# Changing a nanobody against a response regulator receiver domain

The target is a response regulator receiver domain-containing protein from Bacteroidota.

Target sequence: MKQKLHSILLIDDDDATNFINSFLLKQLDITEQITIKDNAAAALDFLQTGIQEMQIPDLIFLDINMPGMNGWEFLEQFQARFSTRKLHTVIVMLTTSANPDDAEKAATYPEIAAFKTKPLDKTKISEILRLHFPQLFREAV

Starting nanobody, numbered sequentially along the chain: QVQLQESGGGLVQPGGSLRLSCAASGTSISGRVMGWYRQAPGKERELVASILSDGDTPYAESVEGRFTISRDNVKNTLYLQMNSLKPEDTAMYYCRDFNTDSWGQGTQVTVSS

Co-folded model of the target and the binder:
Amino acid sequence: MKQKLHSILLIDDDDATNFINSFLLKQLDITEQITIKDNAAAALDFLQTGIQEMQIPDLIFLDINMPGMNGWEFLEQFQARFSTRKLHTVIVMLTTSANPDDAEKAATYPEIAAFKTKPLDKTKISEILRLHFPQLFREAV
Amino acid sequence: QVQLQESGGGLVQPGGSLRLSCAASGTSISGRVMGWYRQAPGKERELVASILSDGDTPYAESVEGRFTISRDNVKNTLYLQMNSLKPEDTAMYYCRDFNTDSWGQGTQVTVSS
């Protein structure tokens, strides 16, 4: 039996990207649940409810460029609301930009586990999983 | 930097077929995530077909079984074969390269009796 994550949260305003990323995650069969939020405010509300119910995503894919509250503003709100909790959520930021300023900025946020370019593919997802969820790849003995 | 140019649109009767082409230049499209969108008048662009880096081809429900996306790495061209066309398929069709977030100029498909 392949060990799975409980849930992954996708935060991206691009419906096509959410569709493709959901397709990839389902093909990899690595999580029980996929939740999509198409804006940062809805994602924060979902997380607030999840913390109260002790149902927190294992992994978040967070787009930087969203209208209204962007990915950086989401991280500041995430830190302000949840930083004193023992959350083991892995946050991966996604960008279409090769902007080195964004990579430098990402390094200043301890909540960010990785910074990756879009689009995702099975290789990029598997690399994240092997690094941050090595238990998924252990033999059962 | 990829440059994308669509062609192959036109006027077709209901039940007819068209093949759209998206010629790419500037870089190889091999292994890229690419897709076809459409935009009907007064509506938002919607993804109708995509081709992933491993060759998988997810489709929107509205076109599944009727449309086929493919690519020719030698010609550096993305295709959309559209069969059993319906009036609701009338739209401007766009090619997108998700790796660079590049778009073509679009080609018009009109399905009318």

All structures and changes in binding described here are computed predictions, not laboratory measurements.

## Trial 1

Q: The starting nanobody is the first reference. What happens when it receives p.Val33Trp in CDR1 and p.Asp54Gln in CDR2?

A: The pair is predicted to be severely damaging. In the reference, the binder's Val33 rests against target Pro119, and its Asp54 forms a salt bridge with target Lys122. The variant cannot be placed on the target with confidence. Tryptophan may be too bulky, and glutamine gives up the negative charge that complements lysine, but the trial cannot separate these effects. Neither change is kept.

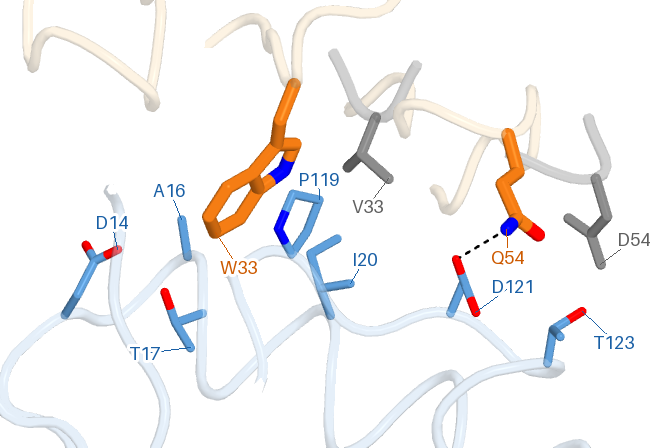
The p.Val33Trp and p.Asp54Gln changes near target residues including Ile20, Pro119 and Asp121, with old side chains in gray, new ones in orange and the target's residues in blue. Each close-up shows one of several predicted models, with close polar atoms joined by dashes; the text follows the consensus of the predictions, so the two can differ.

## Trial 2

Q: What does p.Phe98Asn do in CDR3?

A: It is expected to hurt. The binder's Phe98 lies against Ala16 and Ile20, a nonpolar patch on a target helix. Asn98 only grazes target Ile20 and Pro119. A small polar amide probably covers this surface less well than a broad hydrophobic ring. Phe98 stays.

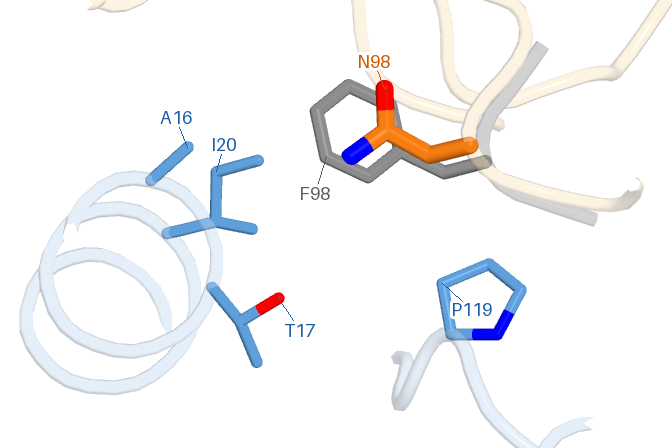
The p.Phe98Asn change beside target Ala16, Thr17, Ile20 and Pro119.

## Trial 3

Q: How does p.Phe98Tyr fare at the same position?

A: This change is expected to hurt badly. Where phenylalanine packs against target Ala16 and Ile20, tyrosine yields no reliable model of the complex. The two differ only by a hydroxyl group, which may lack room or a hydrogen-bonding partner here, although there are no dependable contacts to confirm that. The reference is unchanged.

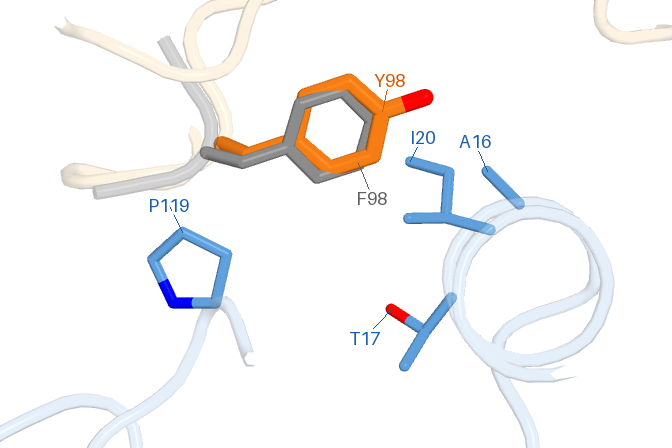
The p.Phe98Tyr change with target Ala16, Thr17, Ile20 and Pro119.

## Trial 4

Q: What comes of combining p.Val33Ile in CDR1 with p.Leu52Phe in CDR2?

A: The combination is predicted to be highly damaging. The binder's Val33 sits on target Pro119, while its Leu52 nestles against the helical residues Ile20, Phe23 and Leu24. With both replaced, the binding arrangement becomes uncertain. Each change preserves hydrophobicity but adds volume, so crowding is plausible, though neither can be blamed individually. Both are dropped.

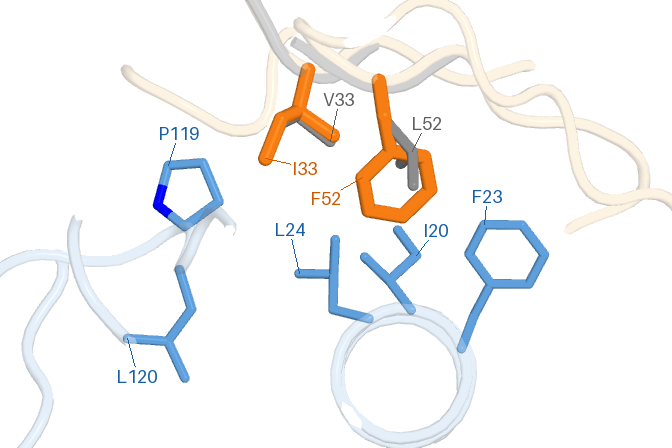
The p.Val33Ile and p.Leu52Phe changes, overlaid on the earlier design's pose, near target Ile20, Phe23, Leu24, Pro119 and Leu120.

## Trial 5

Q: What is the effect of p.Arg32His in CDR1 together with p.Tyr59Glu in CDR2?

A: Together they are expected to help. Binder position 32 has no consistent contact with the target as either arginine or histidine, and position 59 only brushes target Phe19 as either tyrosine or glutamate. Elsewhere, the binder's Asp56 loses its salt bridge to target Lys122.

These contacts do not explain the gain. The pair makes the binder more negative and might alter how its loops sit, but neither change can claim the credit alone. Both enter the new reference.

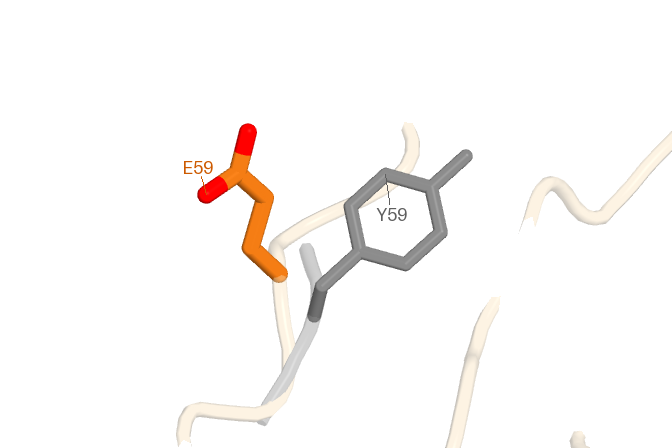
The p.Tyr59Glu change, with no target residue near enough to be drawn.

## Trial 6

Q: How does the design respond to p.Val33Thr in CDR1?

A: The change is predicted to be advantageous. Thr33 lies against target Pro119, just as valine does. Threonine has nearly the same branched shape, with a hydroxyl in place of one methyl group. A compact, somewhat more polar side chain may suit this spot beside a target loop, but the unchanged contact leaves the reason open. Thr33 is carried forward.

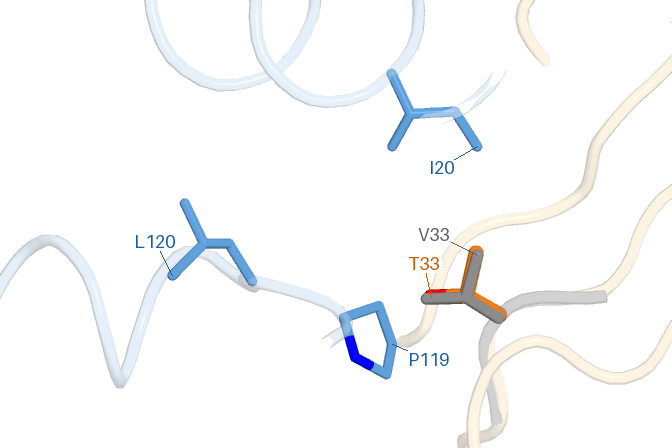
The p.Val33Thr change next to target Ile20, Pro119 and Leu120.

## Trial 7

Q: What follows from p.Phe98Leu in CDR3?

A: Leucine here is expected to hurt. In the current reference, the binder's Phe98 spans target Ala16, Ile20 and Pro119. Leu98 keeps the contact with Pro119 but lets go of the helix. Taken with the asparagine and tyrosine results, this suggests that the site needs the reach and flat shape of a ring as well as a wholly nonpolar side chain. The reference keeps Phe98.

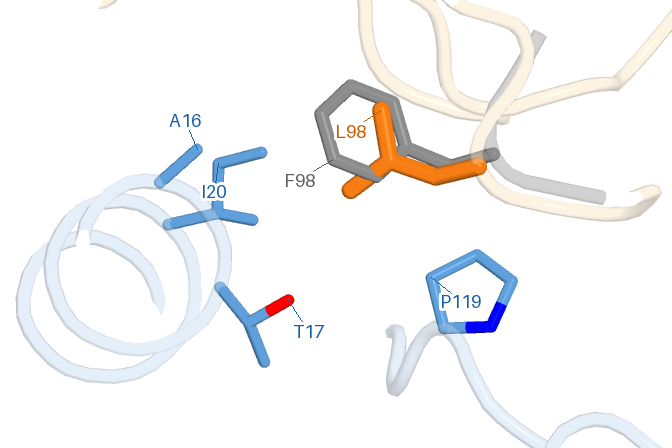
The p.Phe98Leu change among target Ala16, Thr17, Ile20 and Pro119.

## Trial 8

Q: What does p.Asp54Asn do in CDR2?

A: The prediction is that it is damaging. The binder's Asp54 makes a salt bridge with target Lys122, whereas Asn54 hardly meets that lysine. Because asparagine is about the same size as aspartate, the missing charge is the likely cause. Trial 1 also removes this charge and fits that reading, though it includes another change. Asp54 is retained.

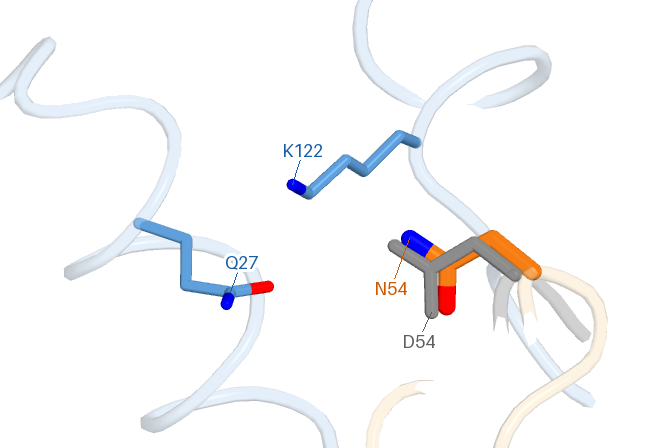
The p.Asp54Asn change near target Gln27 and Lys122.

## Trial 9

Q: And what about p.Asp56Leu, in the same loop?

A: It is predicted to be tolerated, with essentially no gain or loss. The binder's Asp56 leans on target Phe23 and hydrogen-bonds to Gln27. Leu56 cannot make that bond, but it packs against both residues, and the added nonpolar contact may compensate. Two nearby aspartates can thus differ in how much their charge matters. With no improvement, the reference keeps Asp56.

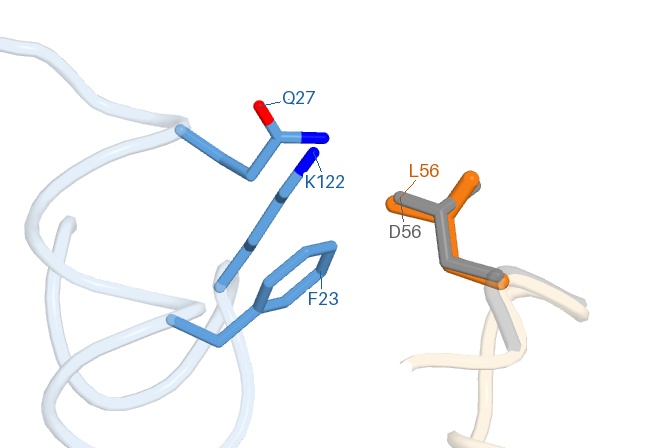
The p.Asp56Leu change with target Phe23, Gln27 and Lys122.

## Trial 10

Q: How does p.Arg96Ala in CDR3 turn out?

A: This substitution is expected to hurt. The binder's Arg96 forms a salt bridge with Asp14 in a target loop, while Ala96 has no lasting contact with the target. Alanine removes both the positive charge and the length needed to deliver it, which probably accounts for the loss. Arg96 remains.

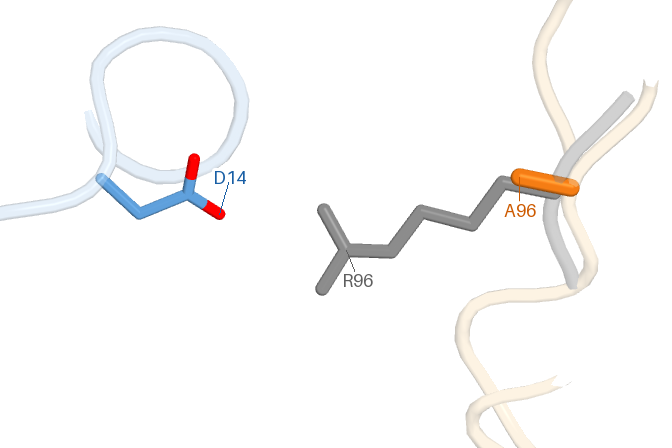
The p.Arg96Ala change opposite target Asp14.

## Trial 11

Q: What happens with p.Ser50Ala in CDR2?

A: Alanine is predicted to be advantageous. The binder's Ser50 only skims target Phe19 and Ile20, whereas Ala50 settles against Ile20. Removing the hydroxyl leaves a small nonpolar side chain, which likely matches this hydrophobic helix face better without demanding extra room. Ala50 joins the reference.

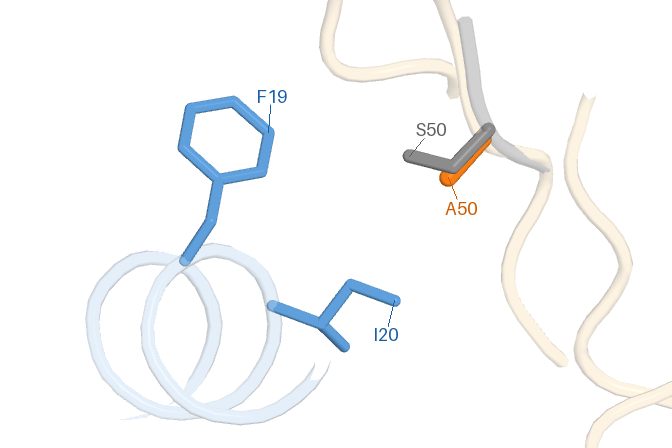
The p.Ser50Ala change beside target Phe19 and Ile20.

## Trial 12

Q: What results from pairing p.Leu52Phe in CDR2 with p.Phe98Ile in CDR3?

A: The pair is expected to hurt greatly. In the reference, the binder's Leu52 covers target Ile20, Phe23 and Leu24, and its Phe98 covers Ala16, Ile20 and Pro119. No trustworthy placement emerges for the variant. Both changes reshape the packing around target Ile20, one adding a ring and the other removing one. Phe52 also appears in trial 4, but it is never tested alone, so its share of the damage is unknown. Neither change is adopted.

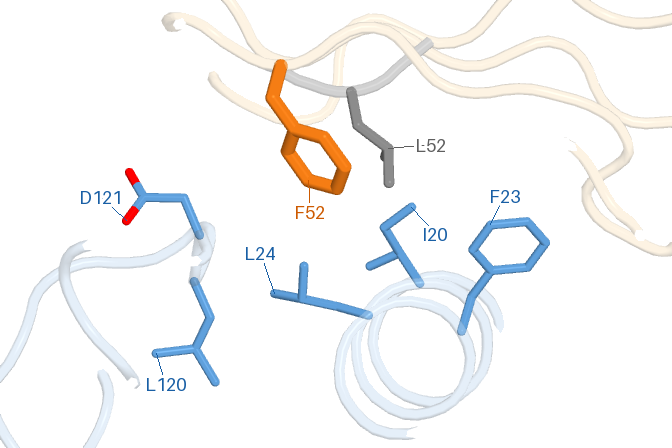
The p.Leu52Phe change near target Ile20, Phe23, Leu24, Leu120 and Asp121.

## Trial 13

Q: What does p.Leu52Trp do by itself?

A: It is predicted to be damaging. Trp52 retains leucine's contacts with target Ile20, Phe23 and Leu24, extends to Gln27 and Lys122, and hydrogen-bonds to Gln27. However, the binder shifts on the target.

The binder's Tyr37 gains a hydrogen bond to the backbone of target Ala16, its Glu46 meets Phe19, and its Leu47 moves from Ala16 to Ile20. Meanwhile, binder Ala50 loses target Ile20, and binder Asp56 loses Phe23. The large ring seems to win its contacts by displacing a better overall fit, a reading consistent with both Phe52 variants. Leu52 stays.

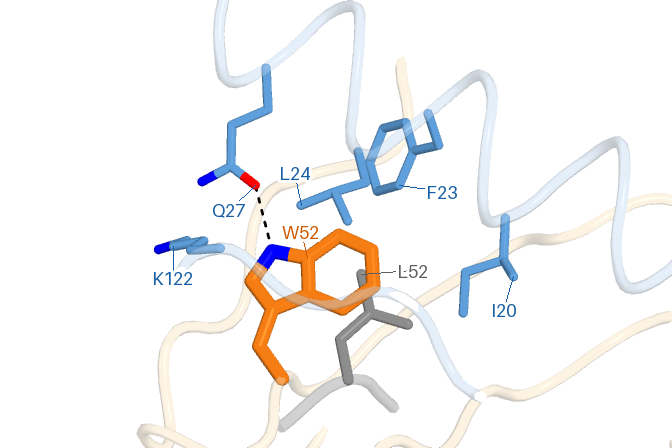
The p.Leu52Trp change with target Ile20, Phe23, Leu24, Gln27 and Lys122.

## Trial 14

Q: How does p.Asn99Phe in CDR3 compare with the reference?

A: Phenylalanine is expected to hurt. Both Asn99 and Phe99 rest against target Pro119, so the contacts offer no clear explanation. The ring finds no new partner and may simply leave hydrophobic surface exposed or disturb the binder's loop. Asn99 is kept.

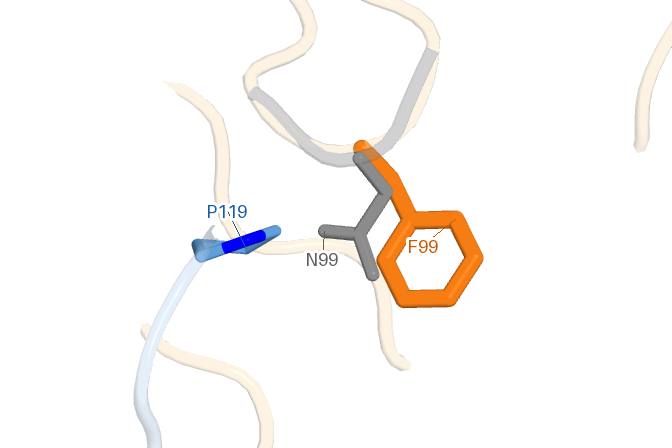
The p.Asn99Phe change next to target Pro119.

## Trial 15

Q: What is the consequence of p.Pro58Gly in CDR2?

A: The change is predicted to be strongly damaging. The binder's Pro58 sits against the rings of target Phe19 and Phe23, which Gly58 scarcely reaches. Binder Thr33 picks up a contact with target Ile20, but Leu52 loses its own. Proline offers both a nonpolar surface and a restrained backbone, and glycine's lack of these probably loosens the fit along the helix. Pro58 is retained.

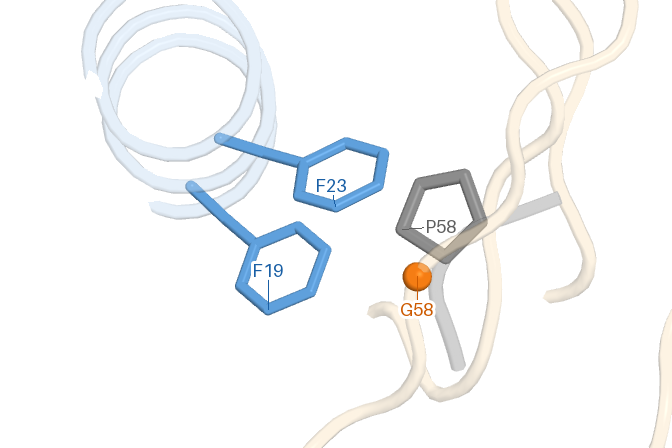
The p.Pro58Gly change facing target Phe19 and Phe23.

## What the target wants

The best design is the reference established in trial 11, carrying p.Arg32His, p.Val33Thr, p.Ser50Ala and p.Tyr59Glu. It is predicted to bind far better than the starting nanobody, and its interface is modelled with confidence.

Final sequence: QVQLQESGGGLVQPGGSLRLSCAASGTSISGHTMGWYRQAPGKERELVAAILSDGDTPEAESVEGRFTISRDNVKNTLYLQMNSLKPEDTAMYYCRDFNTDSWGQGTQVTVSS

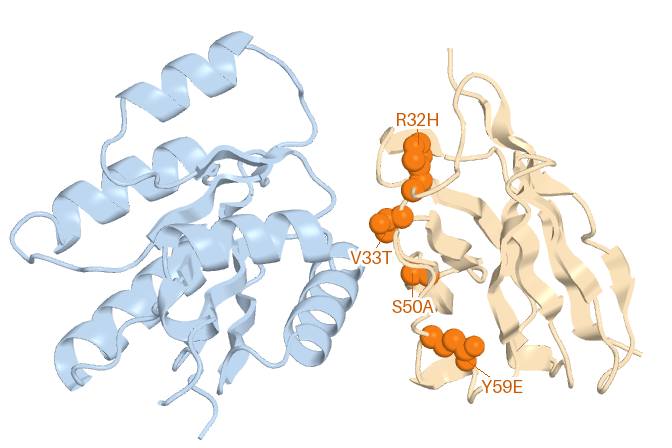
The whole final complex, with the target in pale blue, the binder in pale orange and the side chains that differ from the start as orange spheres.

The predictions favor closely fitted nonpolar side chains against the target's helix face of Ala16, Phe19, Ile20, Phe23 and Leu24. On the binder, that means a small alanine at 50, leucine at 52, proline at 58 and phenylalanine at 98. Framework residues Tyr37 and Leu47 also contact this face, though neither is varied.

Around that patch, the predictions favor complementary charges, with binder Asp54 facing target Lys122 and binder Arg96 facing target Asp14. Binder Asp56 contacts target Phe23 and Gln27 and regains its salt bridge to Lys122 in the final model, yet leucine serves about equally well there. Beside target Pro119, the compact, polar Thr33 and Asn99 are preferred. The binder's His32 and Glu59 are supported only as a pair.

The predictions argue against neutralizing binder positions 54 or 96, placing a bulky ring at 52 or 99, swapping Pro58 for glycine, or replacing Phe98, even with tyrosine. On this target, they favor small refinements that preserve the existing fit over larger side chains that reach for more contacts.